# Reading a minibinder interface on UPF0311 protein KKE02_02990

The surface covered by this binder spans several strands, their neighbouring loops and a short helical stretch of the UPF0311 protein KKE02_02990 from Alphaproteobacteria. The 72-residue minibinder meets it with two helices and the loop between them. Nothing here has been made or assayed: structures and binding effects alike are computed.

Target sequence: MTTETTPFLIFECSIGKPVSLGDAGQGARRMIPITGGTFTGEIAGRILGDGADWQFVLPDGTIELSAHYILETEDGARIEVNSDGLRAGAPEVLEALARGESLSPDQYYFRTAMRFRTGAAKYAHLNRQLYVARGARAPAGVRLEVFRVL

Starting binder: SKGKERRLKFIRDNKEIVIEQAVKYNNGEYDISMDIIEMILMDFGIDVDDSLSDEEKKEELEKQIDELLEEQ

This is the structural model for those sequences.
């Protein structure tokens, strides 16, 4: 099983301040608003600002991610995204990020499994395919490189 | 816990950065580099009044951090 070597899509996702729900026994529960953004690649368009990423922040700094949001293509089709994953790094790497050091995305682990759903006939092939994404920090948000699982 | 002890060490070694980032976080700024800052604020109950000026927020945060570090 392999993935494509070139991204199918690239997301530039805008996010807002976390909404903390406190410690839920397994870790801190929080919601990250998804406030907008753009995507490019084989399809292009914008990320709608109605979504959220529901997270657990574990005591060692590992973050369990569960995002649900909508894309709108340039030709007006709408695509639902479900994305589950992990963000993790060695404590010293996470501390370096907090100090403002410039790190390669390869120095931490930010990976998601991604599914699409749409009723638009032009994009119906998305309903029958699985994707993975590699994430990175970006100004005011995150960058996701989305790869088709072959 | 080991996570709390490590975050105390981070505060001790990076006090000014923690204060600056906490002010930004309190003002509504966030990116994923700030996750440790958020953990620190939650772990130790550190908070400031949103209506304060940035300088007043820095002074209050430094006071709370100094008290925290003395208790250890």
């Amino acid at each position: 099983m392999t993935t494509e070597t070139t991204p199918f899509l690239i997301f530039e996702c805008s996010i807002g301040k976390p909404v903390s729900l406190g410690d839920a026994g397994q870790g801190a529960r929080r919601m990250i608003p998804i406030t907008g953004g753009t995507f490019t690649g084989e399809i292009a368009g914008r990320i709608l600002g109605d979504g959220a990423d529901w997270q657990f922040v574990l005591p060692d700094g590992t973050i369990e991610l569960s995002a649900h949001y909508i894309l709108e293509t340039e030709d007006g089709a709408r695509i639902e995204v479900n994305s589950d994953g992990l963000r993790a790094g060695a404590p010293e790497v996470l501390e370096a990020l907090a100090r403002g050091e410039s790190l390669s995305p390869d120095q931490y682990y930010f990976r998601t499994a991604m599914r699409f759903r749409t009723g638009a006939a032009k994009y119906a092939h998305l309903n029958r395919q699985l994707y993975v994404a590699r994430g990175a920090r970006a100004p005011a948000g995150v960058r996701l490189e989305v790869f088709r699982v072959l | 816990s080991k996570g709390k002890e490590r975050r105390l060490k981070f505060i001790r070694d990076n006090k000014e950065i923690v204060i600056e980032q906490a002010v930004k976080y309190n003002n509504g700024e966030y990116d994923i580099s700030m996750d440790i800052i958020e953990m620190i604020l939650m772990d130790f109950g550190i908070d400031v009044d949103d209506s304060l000026s940035d300088e007043e927020k820095k002074e209050e945060l430094e006071k709370q951090i100094d008290e925290l570090l003395e208790e250890q």

Every change is in the binder. Each candidate is compared with the parent sequence, the best design up to that point.

## p.Tyr25Ile

Tyr25, in the binder's first helix, lies against target Lys17 and Pro18 and hydrogen-bonds to the Lys17 backbone. What does isoleucine do here?

Prediction: The change is predicted to strengthen binding, and this candidate becomes the parent sequence. Ile25 only grazes Lys17, but binder Ile36 now reaches target Ala98, and binder Met42 reaches target Ser20. The smaller side chain may let the second helix settle more closely.

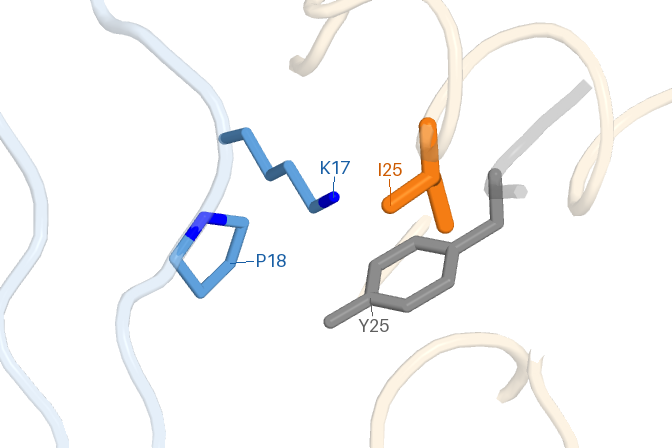
The p.Tyr25Ile change beside target Lys17 and Pro18, with the old side chain gray, the new one orange and target residues blue. The close-ups each come from a single predicted structure, whose polar contacts are dashed; a bond that most other predictions lack is treated as absent in the text.

## p.Glu38Tyr

Glu38, in the binder's second helix, touches target Pro18 and forms a salt bridge with target Arg30. How does an aromatic ring compare?

Prediction: The change is predicted to be tolerated, with no clear gain, so the parent sequence stays. Tyr38 rests on Pro18 and Arg30, and this packing may offset the lost charge pair. Binder Ile32 gains target Tyr108, while binder Met42 loses target Ser20.

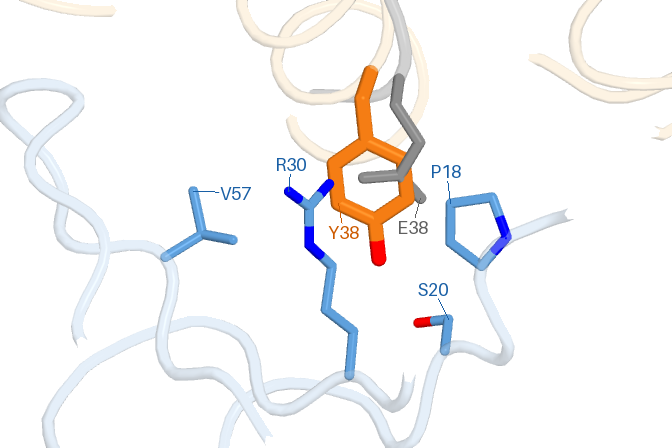
The p.Glu38Tyr change with target Pro18, Ser20, Arg30 and Val57.

## p.Phe10Glu/p.Asn26Tyr

In the binder's first helix, Phe10 covers target Glu95, Ala98 and Arg99, while Asn26 brushes target Lys17. What follows from glutamate and tyrosine at these positions?

Prediction: The pair is predicted to be severely damaging, and no reliable complex emerges. Replacing a ring with an acid near Glu95 could be costly, but neither change is tested alone.

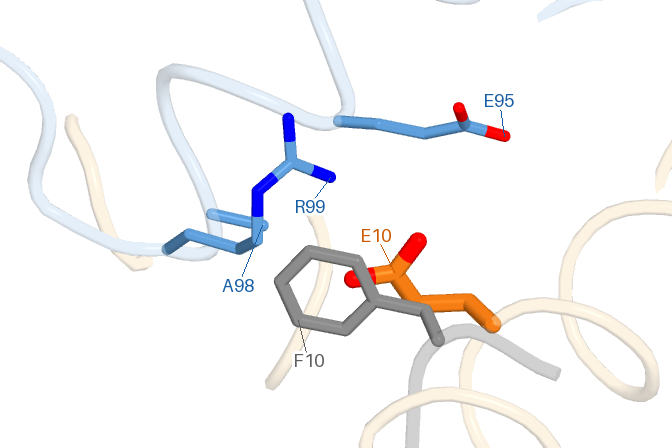
The p.Phe10Glu change with target Glu95, Ala98 and Arg99.

## p.Ile32Leu

Ile32, at the start of the binder's second helix, sits against target Arg87, Phe110 and Arg137. Is its isomer leucine equivalent?

Prediction: Leucine is predicted to weaken binding. It keeps those partners and adds target Val142, but binder Ile36 loses target Ala98. The different branching may shift the helix, suggesting that shape matters as well as hydrophobicity.

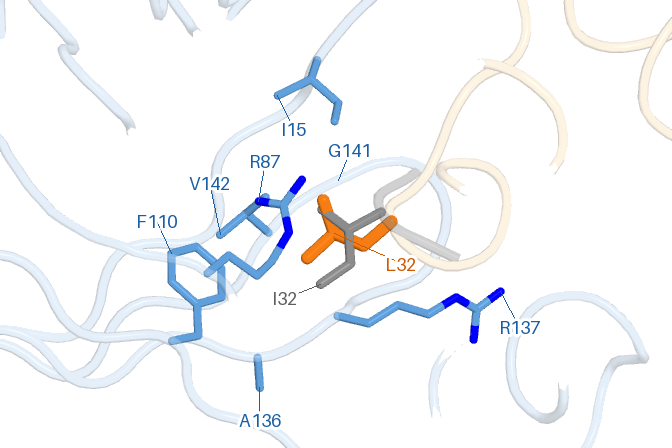
The p.Ile32Leu change with target Arg87, Phe110, Arg137 and Val142.

## p.Asp31Lys/p.Glu38Tyr

Binder loop residue Asp31 forms a salt bridge with target Arg137, as binder Glu38 does with target Arg30. How does the binder fare with lysine and tyrosine instead?

Prediction: Together they are predicted to weaken binding greatly, leaving the binder without a dependable placement. Since p.Glu38Tyr alone is tolerated, suspicion falls on Lys31, which would put a positive charge beside Arg137.

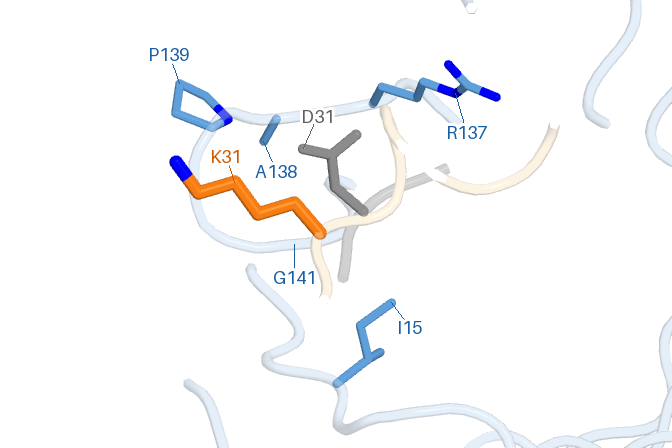
The p.Asp31Lys change with target Ile15, Arg137 and Ala138.

## p.Ile32Ser

Binder Ile32 occupies the space among target Arg87, Phe110 and Arg137. What happens with a small, polar serine?

Prediction: A severe weakening of binding is predicted, with no convincing docked arrangement. Serine probably cannot fill the space between the phenylalanine ring and the arginine side chains.

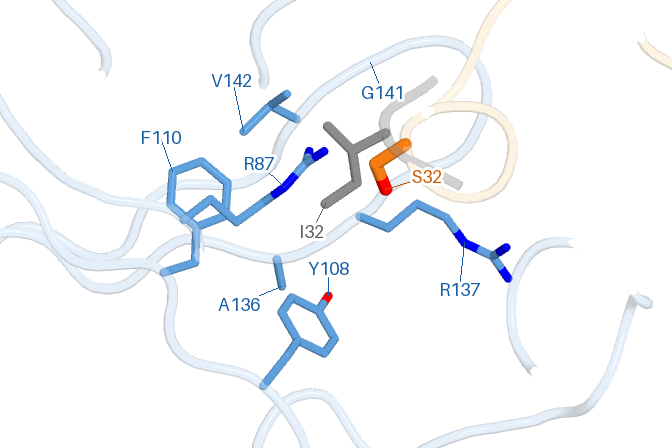
The p.Ile32Ser change with target Arg87, Tyr108, Phe110 and Arg137.

## p.Arg6Tyr

Arg6, early in the binder's first helix, contacts target Pro91 and pairs with the charge of target Glu95. What is the effect of tyrosine?

Prediction: This change is predicted to be damaging. Tyr6 still touches Pro91, but the salt bridge is gone. Binder Phe10 and Asn14 also lose target Arg99, and binder Ile36 loses target Leu94, so the charge pair may help position the binder along the target helix.

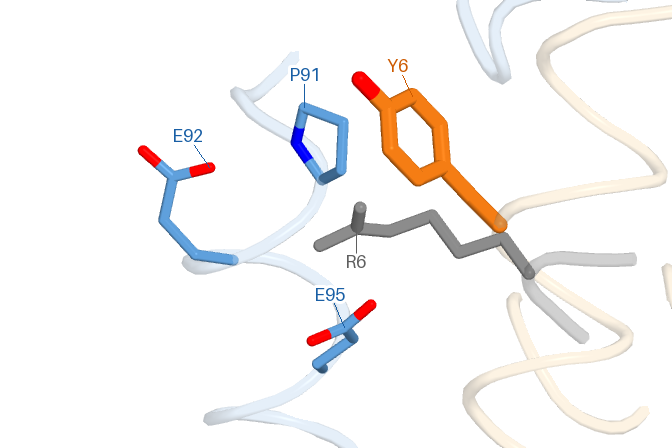
The p.Arg6Tyr change with target Pro91, Glu92 and Glu95.

## p.Glu38Arg/p.Met39Leu

Binder Glu38 meets target Pro18 and Arg30, and its neighbour Met39 rests on target Val57. Where do arginine and leucine leave the interface?

Prediction: The candidate is predicted to weaken binding sharply, and its position on the target is uncertain. Arg38 might repel Arg30, or branched Leu39 might fit poorly against Val57. Their effects cannot be separated.

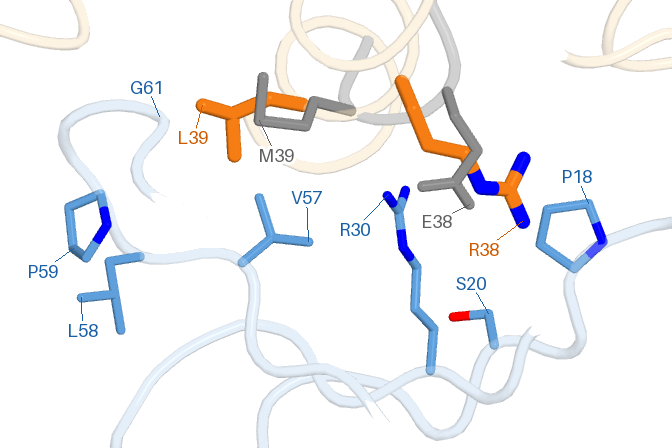
The p.Glu38Arg/p.Met39Leu changes with target Pro18, Arg30, Val57 and Gly61.

## p.Phe10Leu/p.Ser33Ile

Binder Phe10 lies over target Glu95, Ala98 and Arg99. Ser33, in the binder's second helix, touches target Leu97 and Arg137. What comes of making both aliphatic?

Prediction: The combination is predicted to be highly damaging, yielding no trustworthy complex. Leucine lacks the ring's broad face and isoleucine may crowd the serine site, so either could contribute.

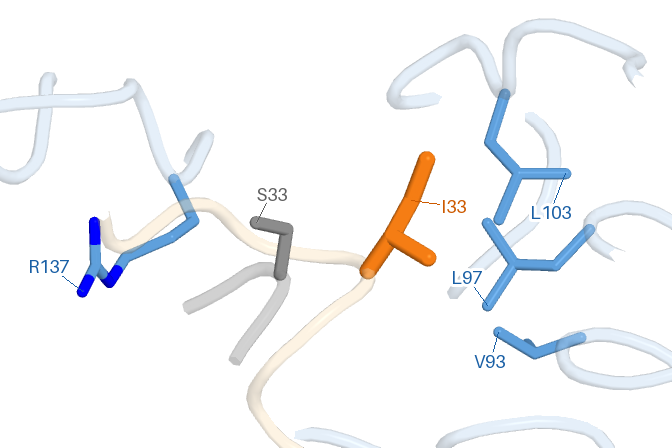
The p.Ser33Ile change with target Val93, Leu97, Leu103 and Arg137.

## p.Phe10Val/p.Glu38Gln

Binder Phe10 packs against the target helix at Glu95, Ala98 and Arg99, and binder Glu38 pairs with target Arg30. How do valine and glutamine perform?

Prediction: They are predicted to weaken binding drastically, and no bound geometry is clear. Valine has less reach, while glutamine offers neither a charge nor a ring to Arg30. Both losses may matter.

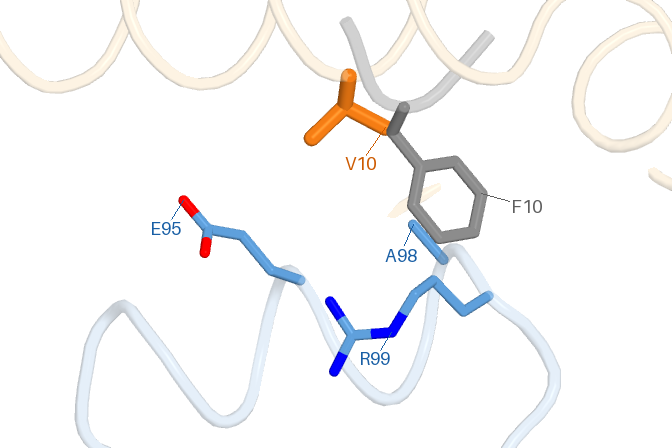
The p.Phe10Val change with target Glu95, Ala98 and Arg99.

## p.Phe10Met/p.Ile36Thr

Binder Phe10 spans target Glu95, Ala98 and Arg99, while binder Ile36 meets Leu94 and Ala98 on the same target helix. What do methionine and threonine bring?

Prediction: This pair is predicted to weaken binding. Met10 keeps only Glu95, and Thr36 only Ala98. Binder Gln21 gains a hydrogen bond to the Ala98 backbone and binder Ile37 touches that residue, but these apparently do not repay the lost packing. Neither change can be singled out.

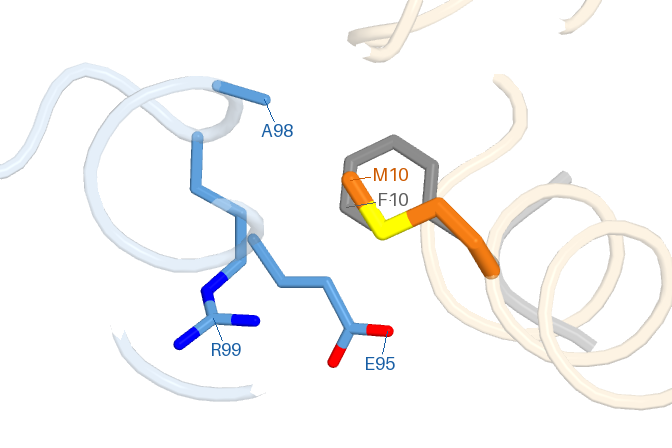
The p.Phe10Met change with target Glu95, Ala98 and Arg99.

## p.Ser33Glu

Binder Ser33 sits between target Leu97 and Arg137. How does a glutamate behave beside these two?

Prediction: Glutamate is predicted to be severely damaging, with no credible bound structure. Despite the nearby positive charge, the site may be too tight for a longer side chain, which would also fit the result for the candidate carrying Ile33.

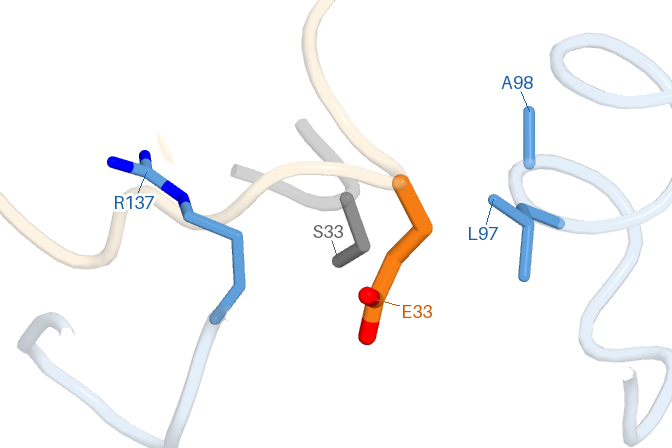
The p.Ser33Glu change with target Leu97, Ala98 and Arg137.

## p.Asp35Ala

Asp35, in the binder's second helix, forms salt bridges with target Arg30 and Arg87 and touches target Ile63. What does helix-friendly alanine do?

Prediction: Alanine is predicted to weaken binding greatly, and the binder finds no well-defined position. The carboxylate probably serves as a central anchor, balancing two arginines at once.

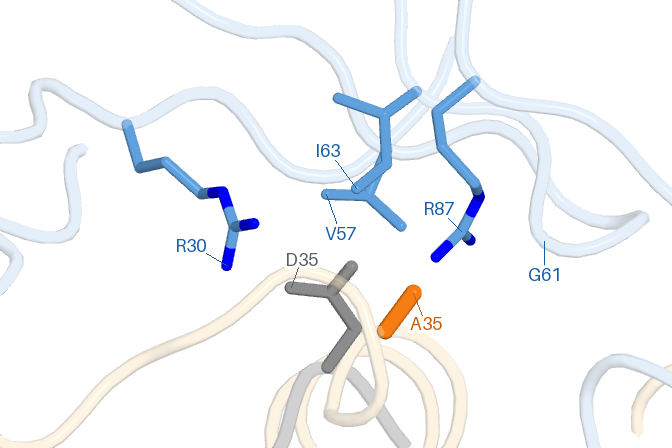
The p.Asp35Ala change with target Arg30, Ile63 and Arg87.

## p.Ile32Phe/p.Glu38Lys

Binder Ile32 contacts target Arg87, Phe110 and Arg137, and binder Glu38 contacts target Pro18 and Arg30. What results from phenylalanine and lysine?

Prediction: The two are predicted to be strongly damaging. Phe32 additionally reaches target Tyr108, Ala136 and Val142, and backbone hydrogen bonds link binder Asn26 to target Lys17 and binder Ser33 to target Ala98. Lys38, however, scarcely meets Arg30. Charge repulsion or crowding by the ring could outweigh the added contacts.

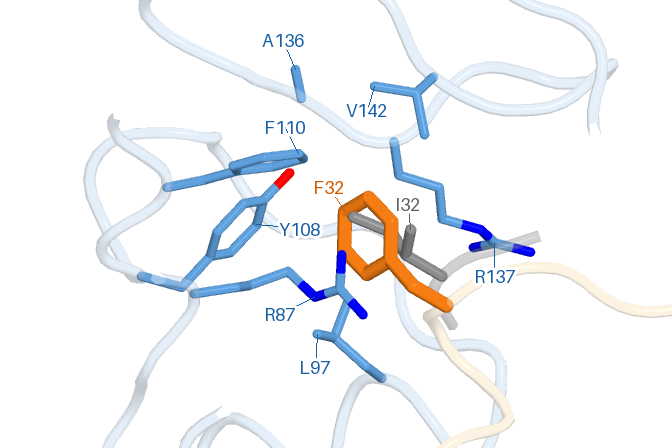
The p.Ile32Phe change with target Arg87, Tyr108, Phe110, Ala136, Arg137 and Val142.

## p.Glu38Tyr/p.Met42Phe

Binder Glu38 meets target Pro18 and Arg30. A helical turn later, binder Met42 touches target Ser20 and Ala28. How do two aromatic side chains fare here?

Prediction: The pair is predicted to be advantageous, and it becomes the parent sequence. Tyr38 lies on Pro18 and Arg30, and Phe42 covers target Gly22, Asp23 and Ala28. Binder Arg7 hydrogen-bonds to the backbone of target Pro59, binder Asn26 gains a backbone hydrogen bond with target Lys17, and binder Tyr30 packs against target Arg30, although binder Ile36 loses target Ala98. Since p.Glu38Tyr alone makes little difference, the gain probably comes from Phe42, perhaps in partnership with Tyr38.

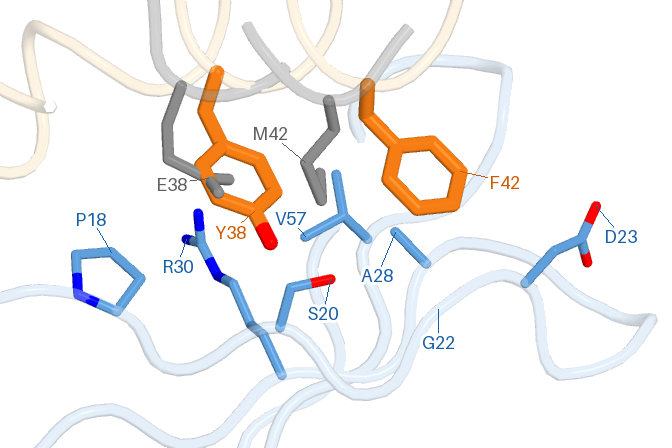
The p.Glu38Tyr/p.Met42Phe changes with target Pro18, Gly22, Asp23, Ala28 and Arg30.

## p.Gly28Pro/p.Tyr38Met

Binder loop residue Gly28 skims target Lys17, and binder Tyr38 rests on target Pro18 and Arg30. What follows from proline and methionine?

Prediction: This candidate is predicted to weaken binding markedly and is set aside. Pro28 only brushes target Ala140, and Met38 makes slight contact with Lys17 and Pro18. Binder Tyr30 loses its hold on target Arg30, and binder Asn26 its bond to target Lys17, despite new packing by binder Ile25, Ser33 and Ile36. A distorted loop, the missing ring or both may be responsible.

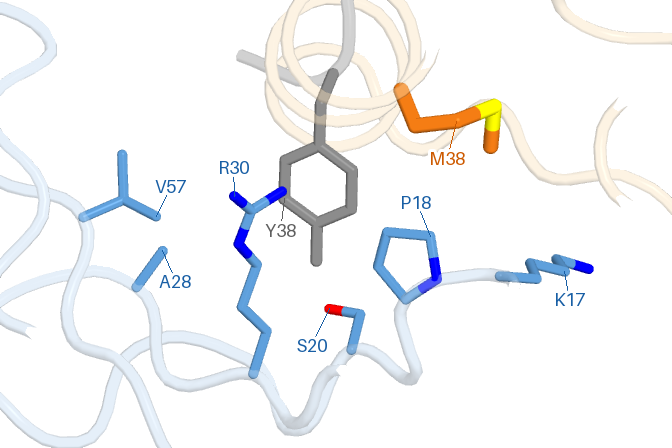
The p.Tyr38Met change with target Lys17, Pro18 and Arg30.

## What the target asks of a binder

The best design carries p.Tyr25Ile/p.Glu38Tyr/p.Met42Phe. It is predicted to bind far more strongly than the starting binder, and its interface is modelled with confidence.

Final binder: SKGKERRLKFIRDNKEIVIEQAVKINNGEYDISMDIIYMILFDFGIDVDDSLSDEEKKEELEKQIDELLEEQ

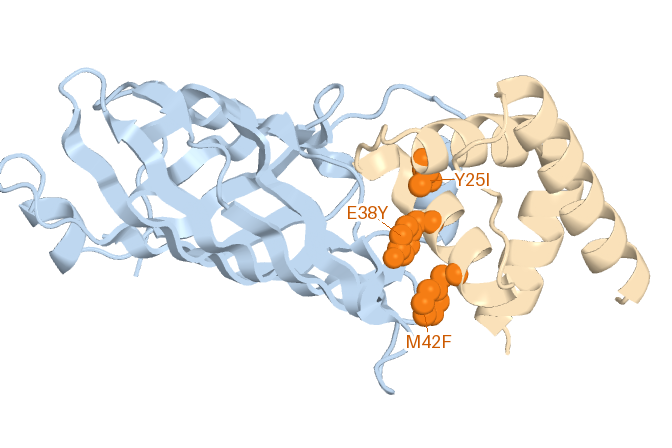
The whole final complex, with the target pale blue, the binder pale orange and side chains that differ from the start as orange spheres.

The predictions favor acidic residues facing the target's arginines: binder Asp35 between Arg30 and Arg87, and probably binder Asp31 beside Arg137. Nearby, binder position 32 does best with isoleucine against target Phe110, and position 33 with a small serine.

Along the target helix, they favor binder Arg6 paired with target Glu95. Binder Phe10 and Ile36 also seem worth keeping, though they are changed only in combinations. On the target's strands, they favor binder Tyr38 with Phe42, the latter lying over target Gly22 and Ala28. At binder position 25, isoleucine is preferred to tyrosine.

The predictions argue against removing the charge at binder position 6 or 35, shrinking or reshaping Ile32, and enlarging Ser33. Positive charges at binder positions 31 and 38 also look risky, though that evidence comes from paired changes.